# Designing a nanobody against a DUF309 protein

The target is a DUF309 domain-containing protein from Planococcaceae: MHPLQHPLFIQYIVNFNLEKDFFECHEVGEDYWKLVAPKDKMHPLTGWIQLAVGMYHWRRSNYPGALRSFIRAKVKLSEGGVWVEGFDHEKLIGILTYSIKAVTQRQPFVVQEVPVVSDELLKAVEMYCSDNPLPPQDPYFLMHKHRLRDRSAIISLREQKKRRNL

The starting nanobody, numbered sequentially along its chain: QVQLQESGGGLVEAGGSLRLSCLGSGLDNGPLISGWFRQAPGKEREFVASIMWRVGGKNYADSVKGRFTISRDNAKNTVYLQMSSLKPEDTAVYYCAGVSLNGPRVWGQGTQVTVSS

The two are predicted to dock like this:
């Protein structure tokens, strides 16, 4: 199995692009990194984690934290190879370059989406969404409307705990 | 992106059938999930059916299971809802919707289905 088709990385993609839940991206990304290459702080999976952490900080207007995370992510994801396979690599690095510039200028958060191009990754995302419906009657159509509408209290409590530990 | 256009609505007697179509345009890699919702007067919009674009997995609301069938034709960028054994409570505006990994959720303009007693 291609390493980016692993269920934990598919969950990263779903949380990044569909849920916009960057805290959960960090959680599942760390779980996968600990399985694959524990303690390897230069492994490309840490680049994916830092991309999500960058978005998390940027959304909360922590510009210095976002900047540090995006710079580290860009270094690790720029090498290409199997750990970015299935993504438009040029667009992926472009997101990091844009985000670094925007955060340096203290611009408001702009939603970004990782640029999946592999049909196999898209099928894996579809299978995950089919197997893991969130609302009973609306697996992902109204999910952004209902789940993101005002879940900030629950998400903020998790993020406050994480923020104190980071 | 992206536009979705429904067609096939109309007036039909109870027990009858209709087939709705949803034509998509402006999609890069196609949607991830396509579906149908409906809204009756004075009620909230409710889920009817969904289909995974590539793998074909289907979901239905309990109120339509066994009577409605969702399908898609990837080559035509079209999603269908075959409605059978229609009841007056199926009367609603039916909306097509699409979810992609990139970009916002997309909704069609709606098509009226009216089921007479």
């Amino acid at each position: 199995m291609h390493p980016l088709q692993h269920p934990l990385f598919i969950q990263y993609i779903v949380n990044f692009n569909l849920e916009k839940d960057f805290f959960e991206c960090h959680e599942v990304g760390e779980d996968y990194w600990k399985l694959v290459a524990p303690k390897d702080k230069m492994h490309p999976l840490t680049g994916w984690i830092q991309l999500a952490v960058g978005m998390y900080h940027w959304r909360r207007s922590n510009y210095p934290g976002a900047l540090r995370s995006f710079i580290r992510a860009k270094v690790k994801l720029s090498e290409g190879g199997v750990w970015v396979e299935g993504f438009d690599h040029e667009k992926l690095i472009g997101i990091l370059t844009y985000s670094i510039k925007a955060v340096t200028q203290r611009q408001p958060f702009v939603v970004q989406e990782v640029p999946v191009v592999s049909d196999e990754l898209l099928k894996a995302v579809e299978m995950y969404c089919s197997d893991n419906p969130l609302p009973p009657q609306d697996p992902y159509f109204l999910m952004h409307k209902h789940r993101l509408r005002d879940r900030s209290a629950i998400i903020s409590l998790r993020e406050q705990k994480k923020r104190r530990n980071l | 992106q992206v536009q979705l256009q429904e067609s096939g609505g109309g007036l039909v007697e109870a027990g009858g059938s209709l087939r709705l179509s949803c034509l998509g345009s402006g999609l890069d890699n196609g949607p991830l999930i396509s579906g149908w919702f409906r809204q009756a007067p004075g009620k909230e919009r409710e889920f009817v059916a969904s289909i995974m674009w590539r793998v074909g997995g289907k979901n239905y609301a309990d109120s339509v299971k066994g009577r409605f069938t969702i399908s898609r034709d990837n080559a035509k960028n079209t999603v269908y809802l075959q409605m059978s054994s229609l009841k007056p409570e199926d009367t609603a505006v039916y909306y097509c919707a699409g979810v992609s990994l990139n970009g916002p959720r997309v909704w069609g303009q709606g098509t009226q289905v009216t089921v007479s007693s």

All structures and binding outcomes here are computed predictions, and none comes from an assay.

## The CDR2 loop and its neighbors

Q: What does M52F+V55I+N102S do to the starting nanobody?

A: The predicted effect is positive, and this variant becomes the reference, the design that new mutations are made on and compared with. Binder F52 covers target E126, C129 and S130 as methionine did, perhaps more snugly with its rigid ring. I55 keeps the backbone hydrogen bond to target E126 and the contact with M127, but leaves K123. In CDR3, S102 gives up a hydrogen bond to target E113. No single mutation can be credited.

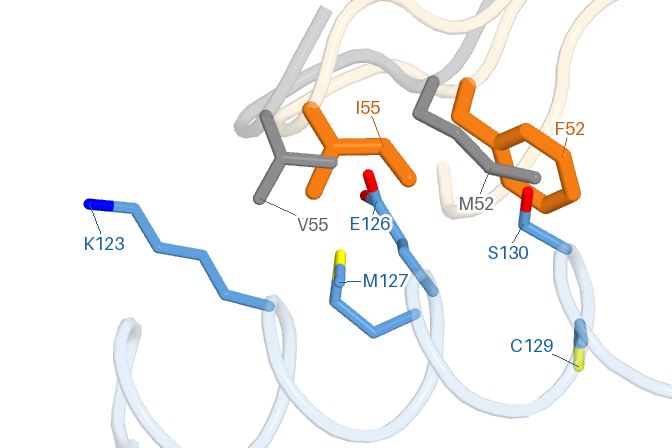
M52F and V55I beside target K123, E126, M127, C129 and S130, with old side chains gray, new ones orange and target residues blue. Dashes in these pictures mark polar contacts in a single prediction; the text follows the consensus of the predictions, so the two can differ.

Q: How does W53L+R54K+R105D compare?

A: It ranks worse and is dropped. Binder R54 forms salt bridges to target D119 and E126, while lysine keeps only the one to D119, plausibly because it lacks arginine's broad charged tip. L53 adds a backbone hydrogen bond to target E126, but D105 leaves target L142 and the nanobody repositions, so the cause may be shared.

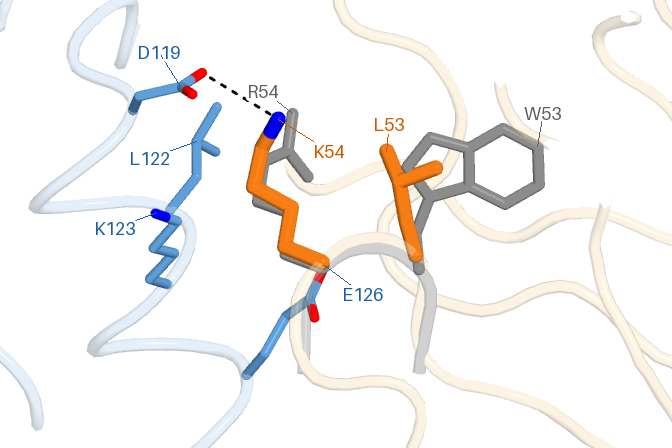
R54K and W53L with target D119, L122, K123 and E126.

## Contacts across CDR3 and CDR2

Q: What happens with L101Y+R105T?

A: The pair is predicted to impair binding, so the reference stays. Binder L101 nestles among target I13, N17, L18, V116, L122 and V125, with a backbone hydrogen bond to N17. Tyrosine retains only L122 and V125, suggesting that its polar tip fits poorly in this largely hydrophobic pocket. Binder T105 trades target L142 for F141 as the binding geometry changes.

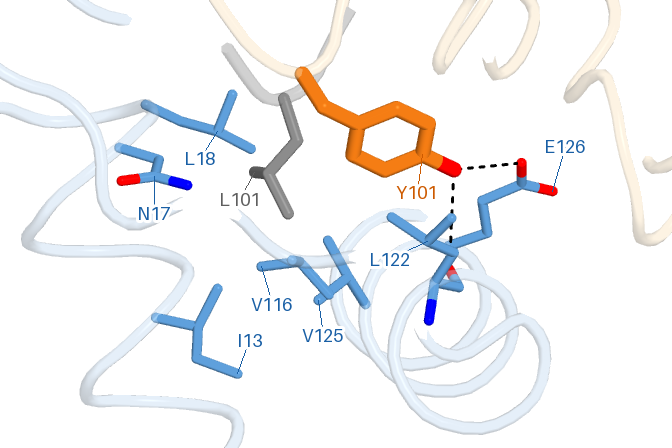
L101Y among target I13, N17, L18, V116, L122, V125 and E126.

Q: And I55Y+V99I?

A: This is a large predicted loss, and the variant is discarded without a reliable structure. In the reference, binder I55 lies against target E126 and M127, and binder V99 against target F141. Tyrosine may be too bulky at 55, though the change at 99 cannot be excluded.

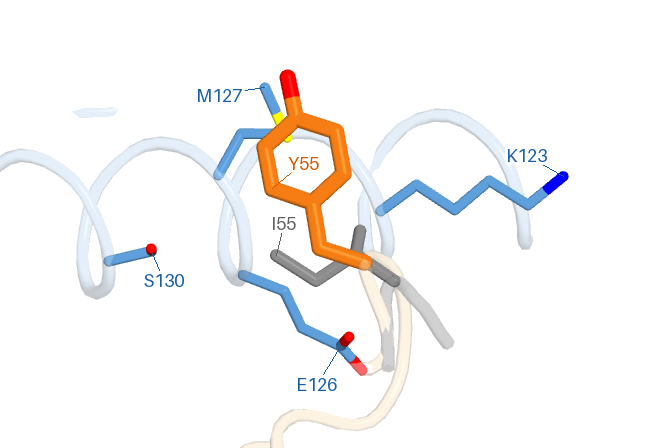
I55Y, laid onto the reference pose, near target K123, E126, M127 and S130.

Q: Does I33R+F52Y+R105T make a difference?

A: It ranks about the same and is not kept. Binder Y52 covers the same target residues as phenylalanine, and T105 rests on target L142 as arginine did. R33 gives up target F141 and only grazes L142 in an altered pose. Since R105T is tolerated here, L101Y looks the likelier cause of the earlier loss.

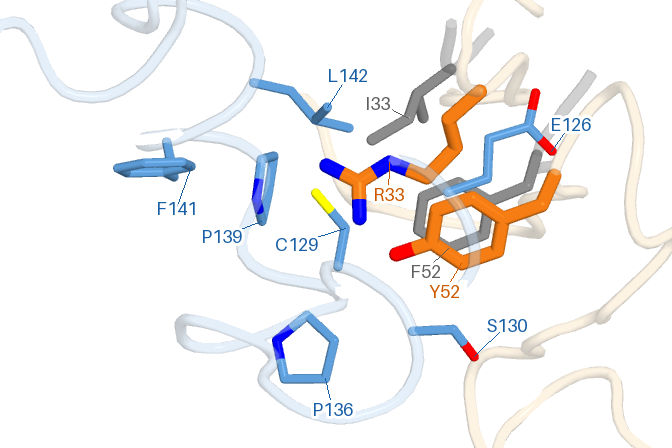
F52Y and I33R with target E126, C129, S130, F141 and L142.

Q: What comes of G57R+V99R?

A: The pair is predicted to boost binding and becomes the new reference. Binder G57 had no lasting contact, whereas R57 makes a hydrogen bond to target S130 and a salt bridge to D131. R99 stays against target F141 and adds a hydrogen bond to the backbone of L18. The nanobody also resettles, bonding its N29 to the target's V116 backbone and its W53 backbone to target E126. Both long side chains reach new polar partners, so either could contribute.

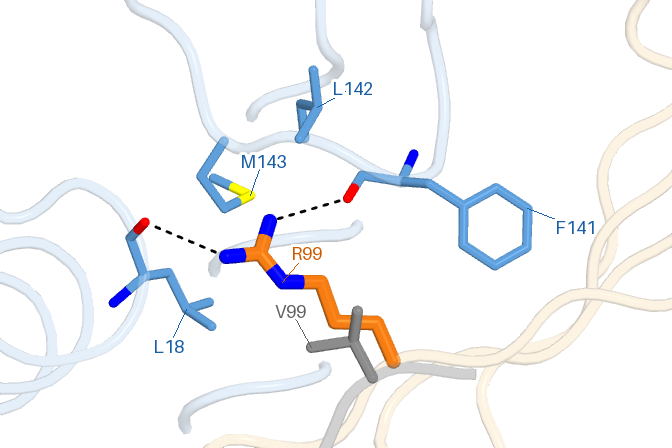
V99R beside target L18, F141, L142 and M143.

Q: Where does F52V+G98W+R105H rank?

A: It ranks far worse and is set aside, with no trustworthy model of the complex. Valine offers much less surface than binder F52 for covering target E126, C129 and S130. Tryptophan may crowd the nanobody's own loop at 98, where glycine had no stable target contact. Histidine also replaces the arginine lying against target F141 and L142, leaving the cause unresolved.

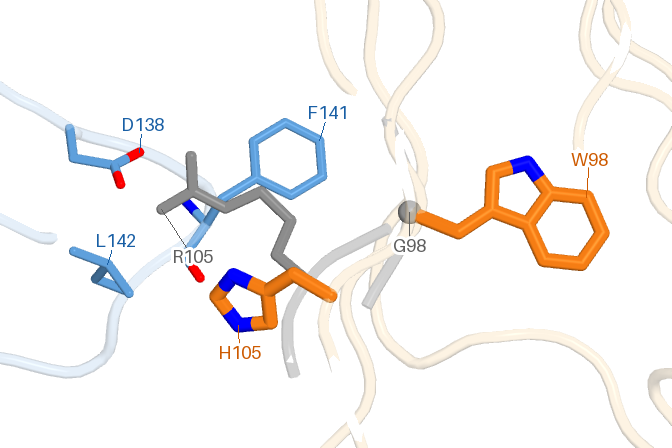
R105H and G98W, laid onto the reference pose, near target D138, F141 and L142.

## CDR1 alongside CDR3

Q: What is the effect of N29W+L101F?

A: Predicted binding is essentially unchanged, and the reference stands. Binder F101 preserves all of leucine's contacts and also reaches target V14. The pocket thus seems to accept a ring, which points to the hydroxyl as tyrosine's problem. Binder W29 loses the hydrogen bond to the target's V116 backbone and finds no regular partner.

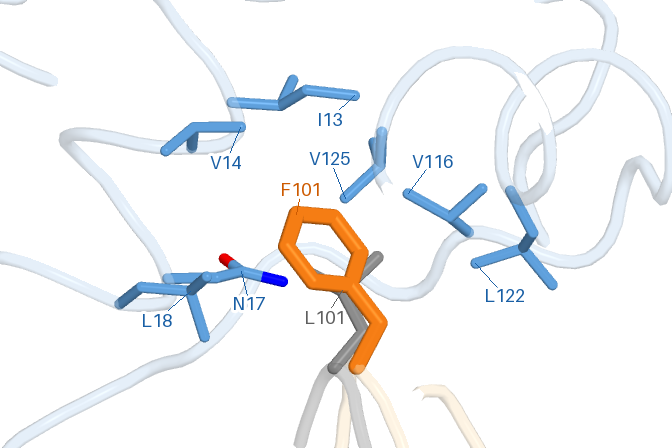
L101F among target I13, V14, N17, L18, V116, L122 and V125.

Q: How about I33V+R99K?

A: The predicted effect is neutral, and neither mutation is retained. Shortening binder I33 removes its contact with target Y140. K99 lies against target M143, giving up arginine's contact with F141 and hydrogen bond to L18. Those interactions appear dispensable in this pose.

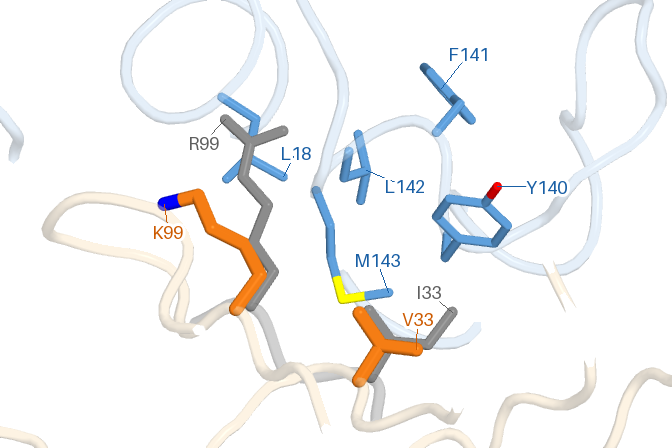
R99K and I33V near target L18, Y140, F141, L142 and M143.

## Side chains in and around CDR2

Q: What follows from I55N+S102T?

A: The pair is predicted to diminish binding sharply and is rejected, with the nanobody's placement left uncertain. Asparagine puts a polar amide where binder I55 meets target E126 and M127, while threonine adds a methyl group beside target E113. Together with the I55Y trial, this suggests that 55 prefers a compact hydrophobic residue, although neither trial isolates it.

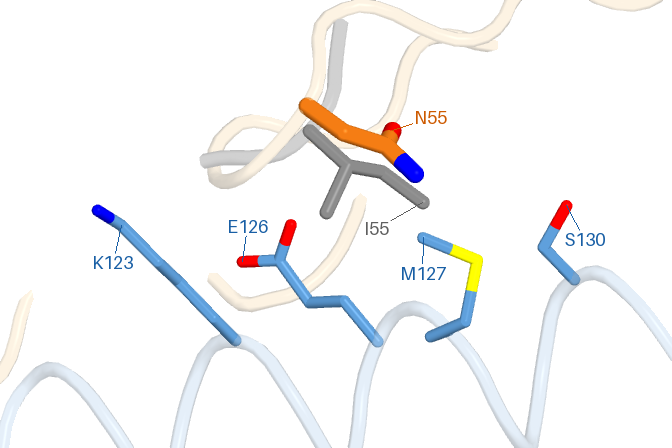
I55N, laid onto the reference pose, beside target K123, E126, M127 and S130.

Q: How does S50P+R54D fare?

A: The predicted effect is strongly negative, no dependable structure emerges, and the reference is retained. Aspartate puts a negative charge where binder R54 pairs with acidic target D119 and E126, so repulsion is likely. Binder S50 has no consistent target contact, but proline could distort the strand leading into CDR2.

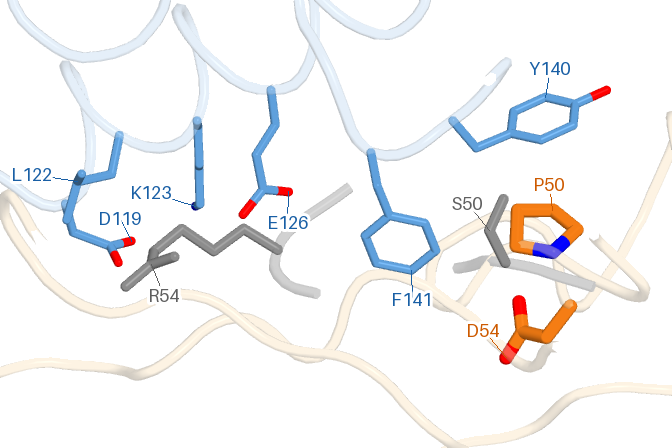
R54D and S50P, laid onto the reference pose, with target D119, L122, K123, E126, Y140 and F141.

Q: What does S34N+S100D change?

A: It is a predicted loss and is not adopted. Binder position 34 stays clear of the target, and 100 only brushes target L18 with either side chain. The backbone hydrogen bond from binder G103 to target E113 disappears, which may reflect a disturbed CDR3. The mutated residues' own contacts do not explain the result.

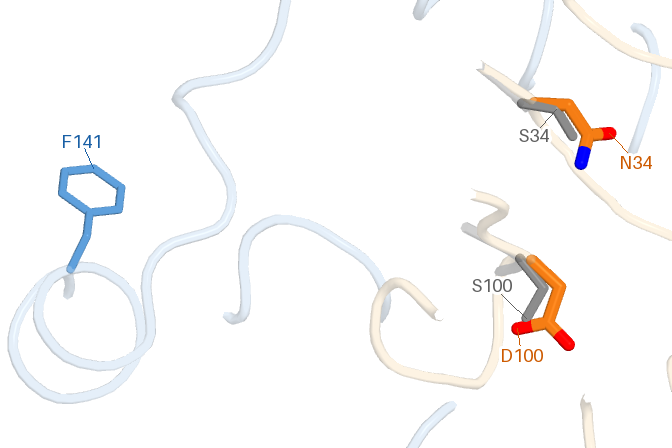
S100D and S34N with target F141.

Q: What about R54N+R57H?

A: This variant ranks worse and is left behind. Binder N54 still hydrogen-bonds to target E126, but loses the salt bridges and the contacts with L122 and K123. H57 keeps the hydrogen bond to target S130 and touches M127, yet no longer pairs with D131. Shorter, largely uncharged side chains seem a poorer match for this acidic surface.

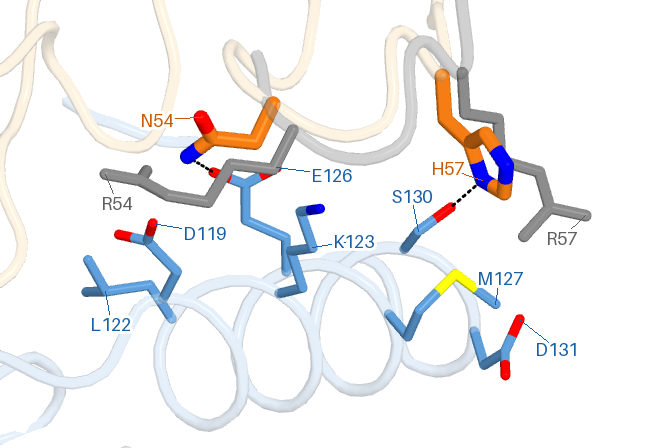
R54N and R57H along target D119, L122, K123, E126, M127, S130 and D131.

## CDR3 and the surface around target L18

Q: What does R99Y+S100F+L101F bring?

A: It ranks level with the reference and is not carried forward. Binder Y99 keeps target F141 and replaces arginine's hydrogen bond to L18 with a packing contact. F100 only skims target L18, and F101 again fills the pocket and reaches V14. The added rings fit without a net predicted gain.

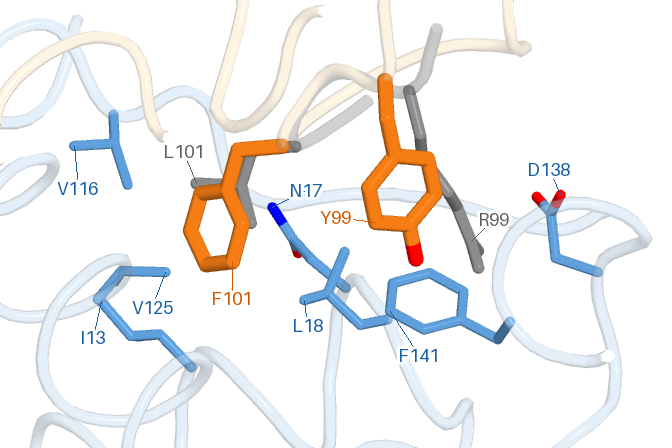
L101F and R99Y with target I13, N17, L18, V116, V125, D138 and F141.

Q: How does N29R+S100F turn out?

A: The pair is predicted to improve binding and takes over as the reference. Binder R29 exchanges the hydrogen bond to target V116 for contacts with V117 and L122, probably through its long aliphatic stem. F100 still scarcely meets target L18. In the adjusted pose, binder L32 gains target L18 and binder R99 bonds to the backbone of target N165. S100F also appeared in the previous, neutral trial, which hints at R29 without isolating it.

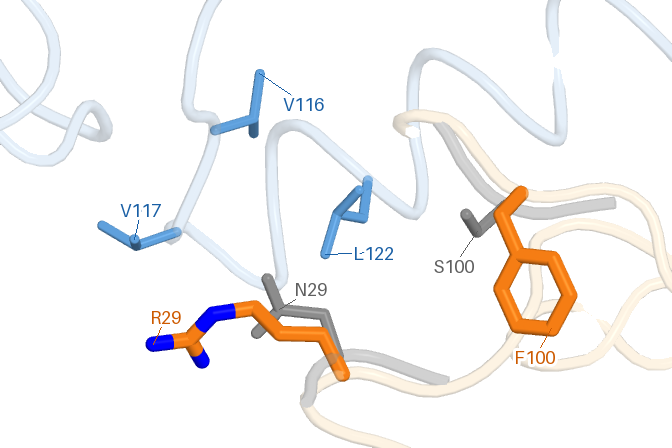
N29R and S100F with target V116, V117 and L122.

Q: What is the result of R99L+F100I?

A: The predicted effect is negative, so the reference holds. Binder L99 rests on target L18, but its side chain cannot make arginine's hydrogen bond to N165, and it leaves L166. I100 remains peripheral. As the nanobody moves, its I33 and F37 also lose target L166. Lysine and tyrosine were tolerated at 99 earlier, so any need for arginine may be specific to this pose.

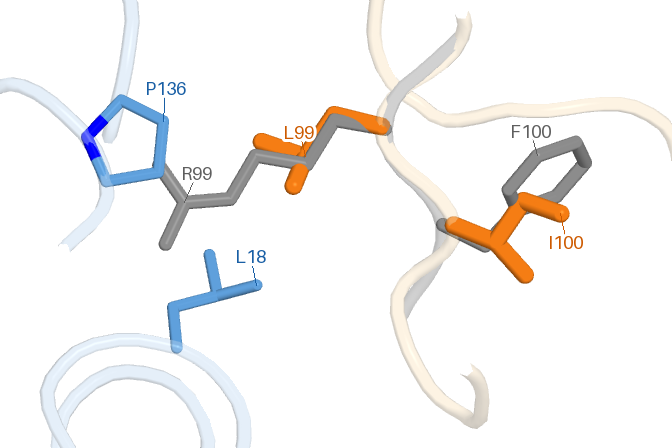
R99L and F100I near target L18 and P136, with the reference binder laid onto the new pose.

## The whole interface

The best design carries N29R+M52F+V55I+G57R+V99R+S100F+N102S. It ranks far better than the start, and its interface is predicted with confidence.

Its sequence: QVQLQESGGGLVEAGGSLRLSCLGSGLDRGPLISGWFRQAPGKEREFVASIFWRIGRKNYADSVKGRFTISRDNAKNTVYLQMSSLKPEDTAVYYCAGRFLSGPRVWGQGTQVTVSS

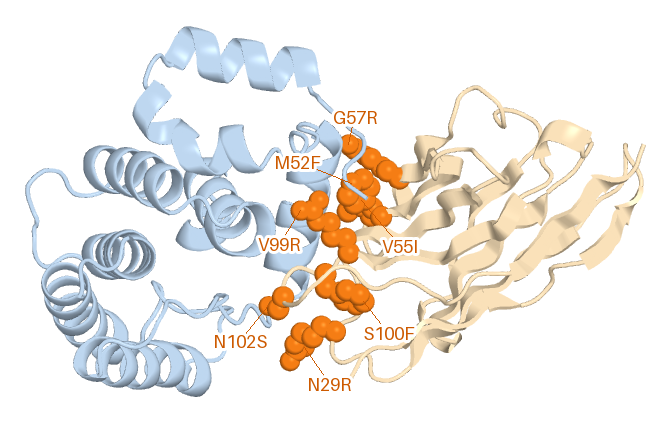
The final complex, with the target pale blue, the binder pale orange and side chains that differ from the start as orange spheres.

The predictions favor a CDR2 that matches the target's acidic helix from D119 to D131. That means arginine at binder 54 for target D119 and E126, and at 57 for target S130 and D131. Around these charges, they favor an aromatic ring at binder 52 and a compact hydrophobic side chain such as isoleucine at 55.

In CDR3, they favor leucine or phenylalanine at binder 101, in the pocket lined by target I13, L18, V116 and L122, with a backbone hydrogen bond to N17. Arginine suits binder 29, against target V117 and L122, and binder 99, by the target's C-terminal N165 and L166. That end is less certain, since earlier poses place target F141 against 99 instead.

The predictions argue against replacing the arginine at binder 54, especially with an acid, and against tyrosine or asparagine at 55 and tyrosine at 101. Valine at 52, tryptophan at 98 and proline at 50 also appear only in variants that rank far worse. Every trial combines mutations, so these preferences remain inferences.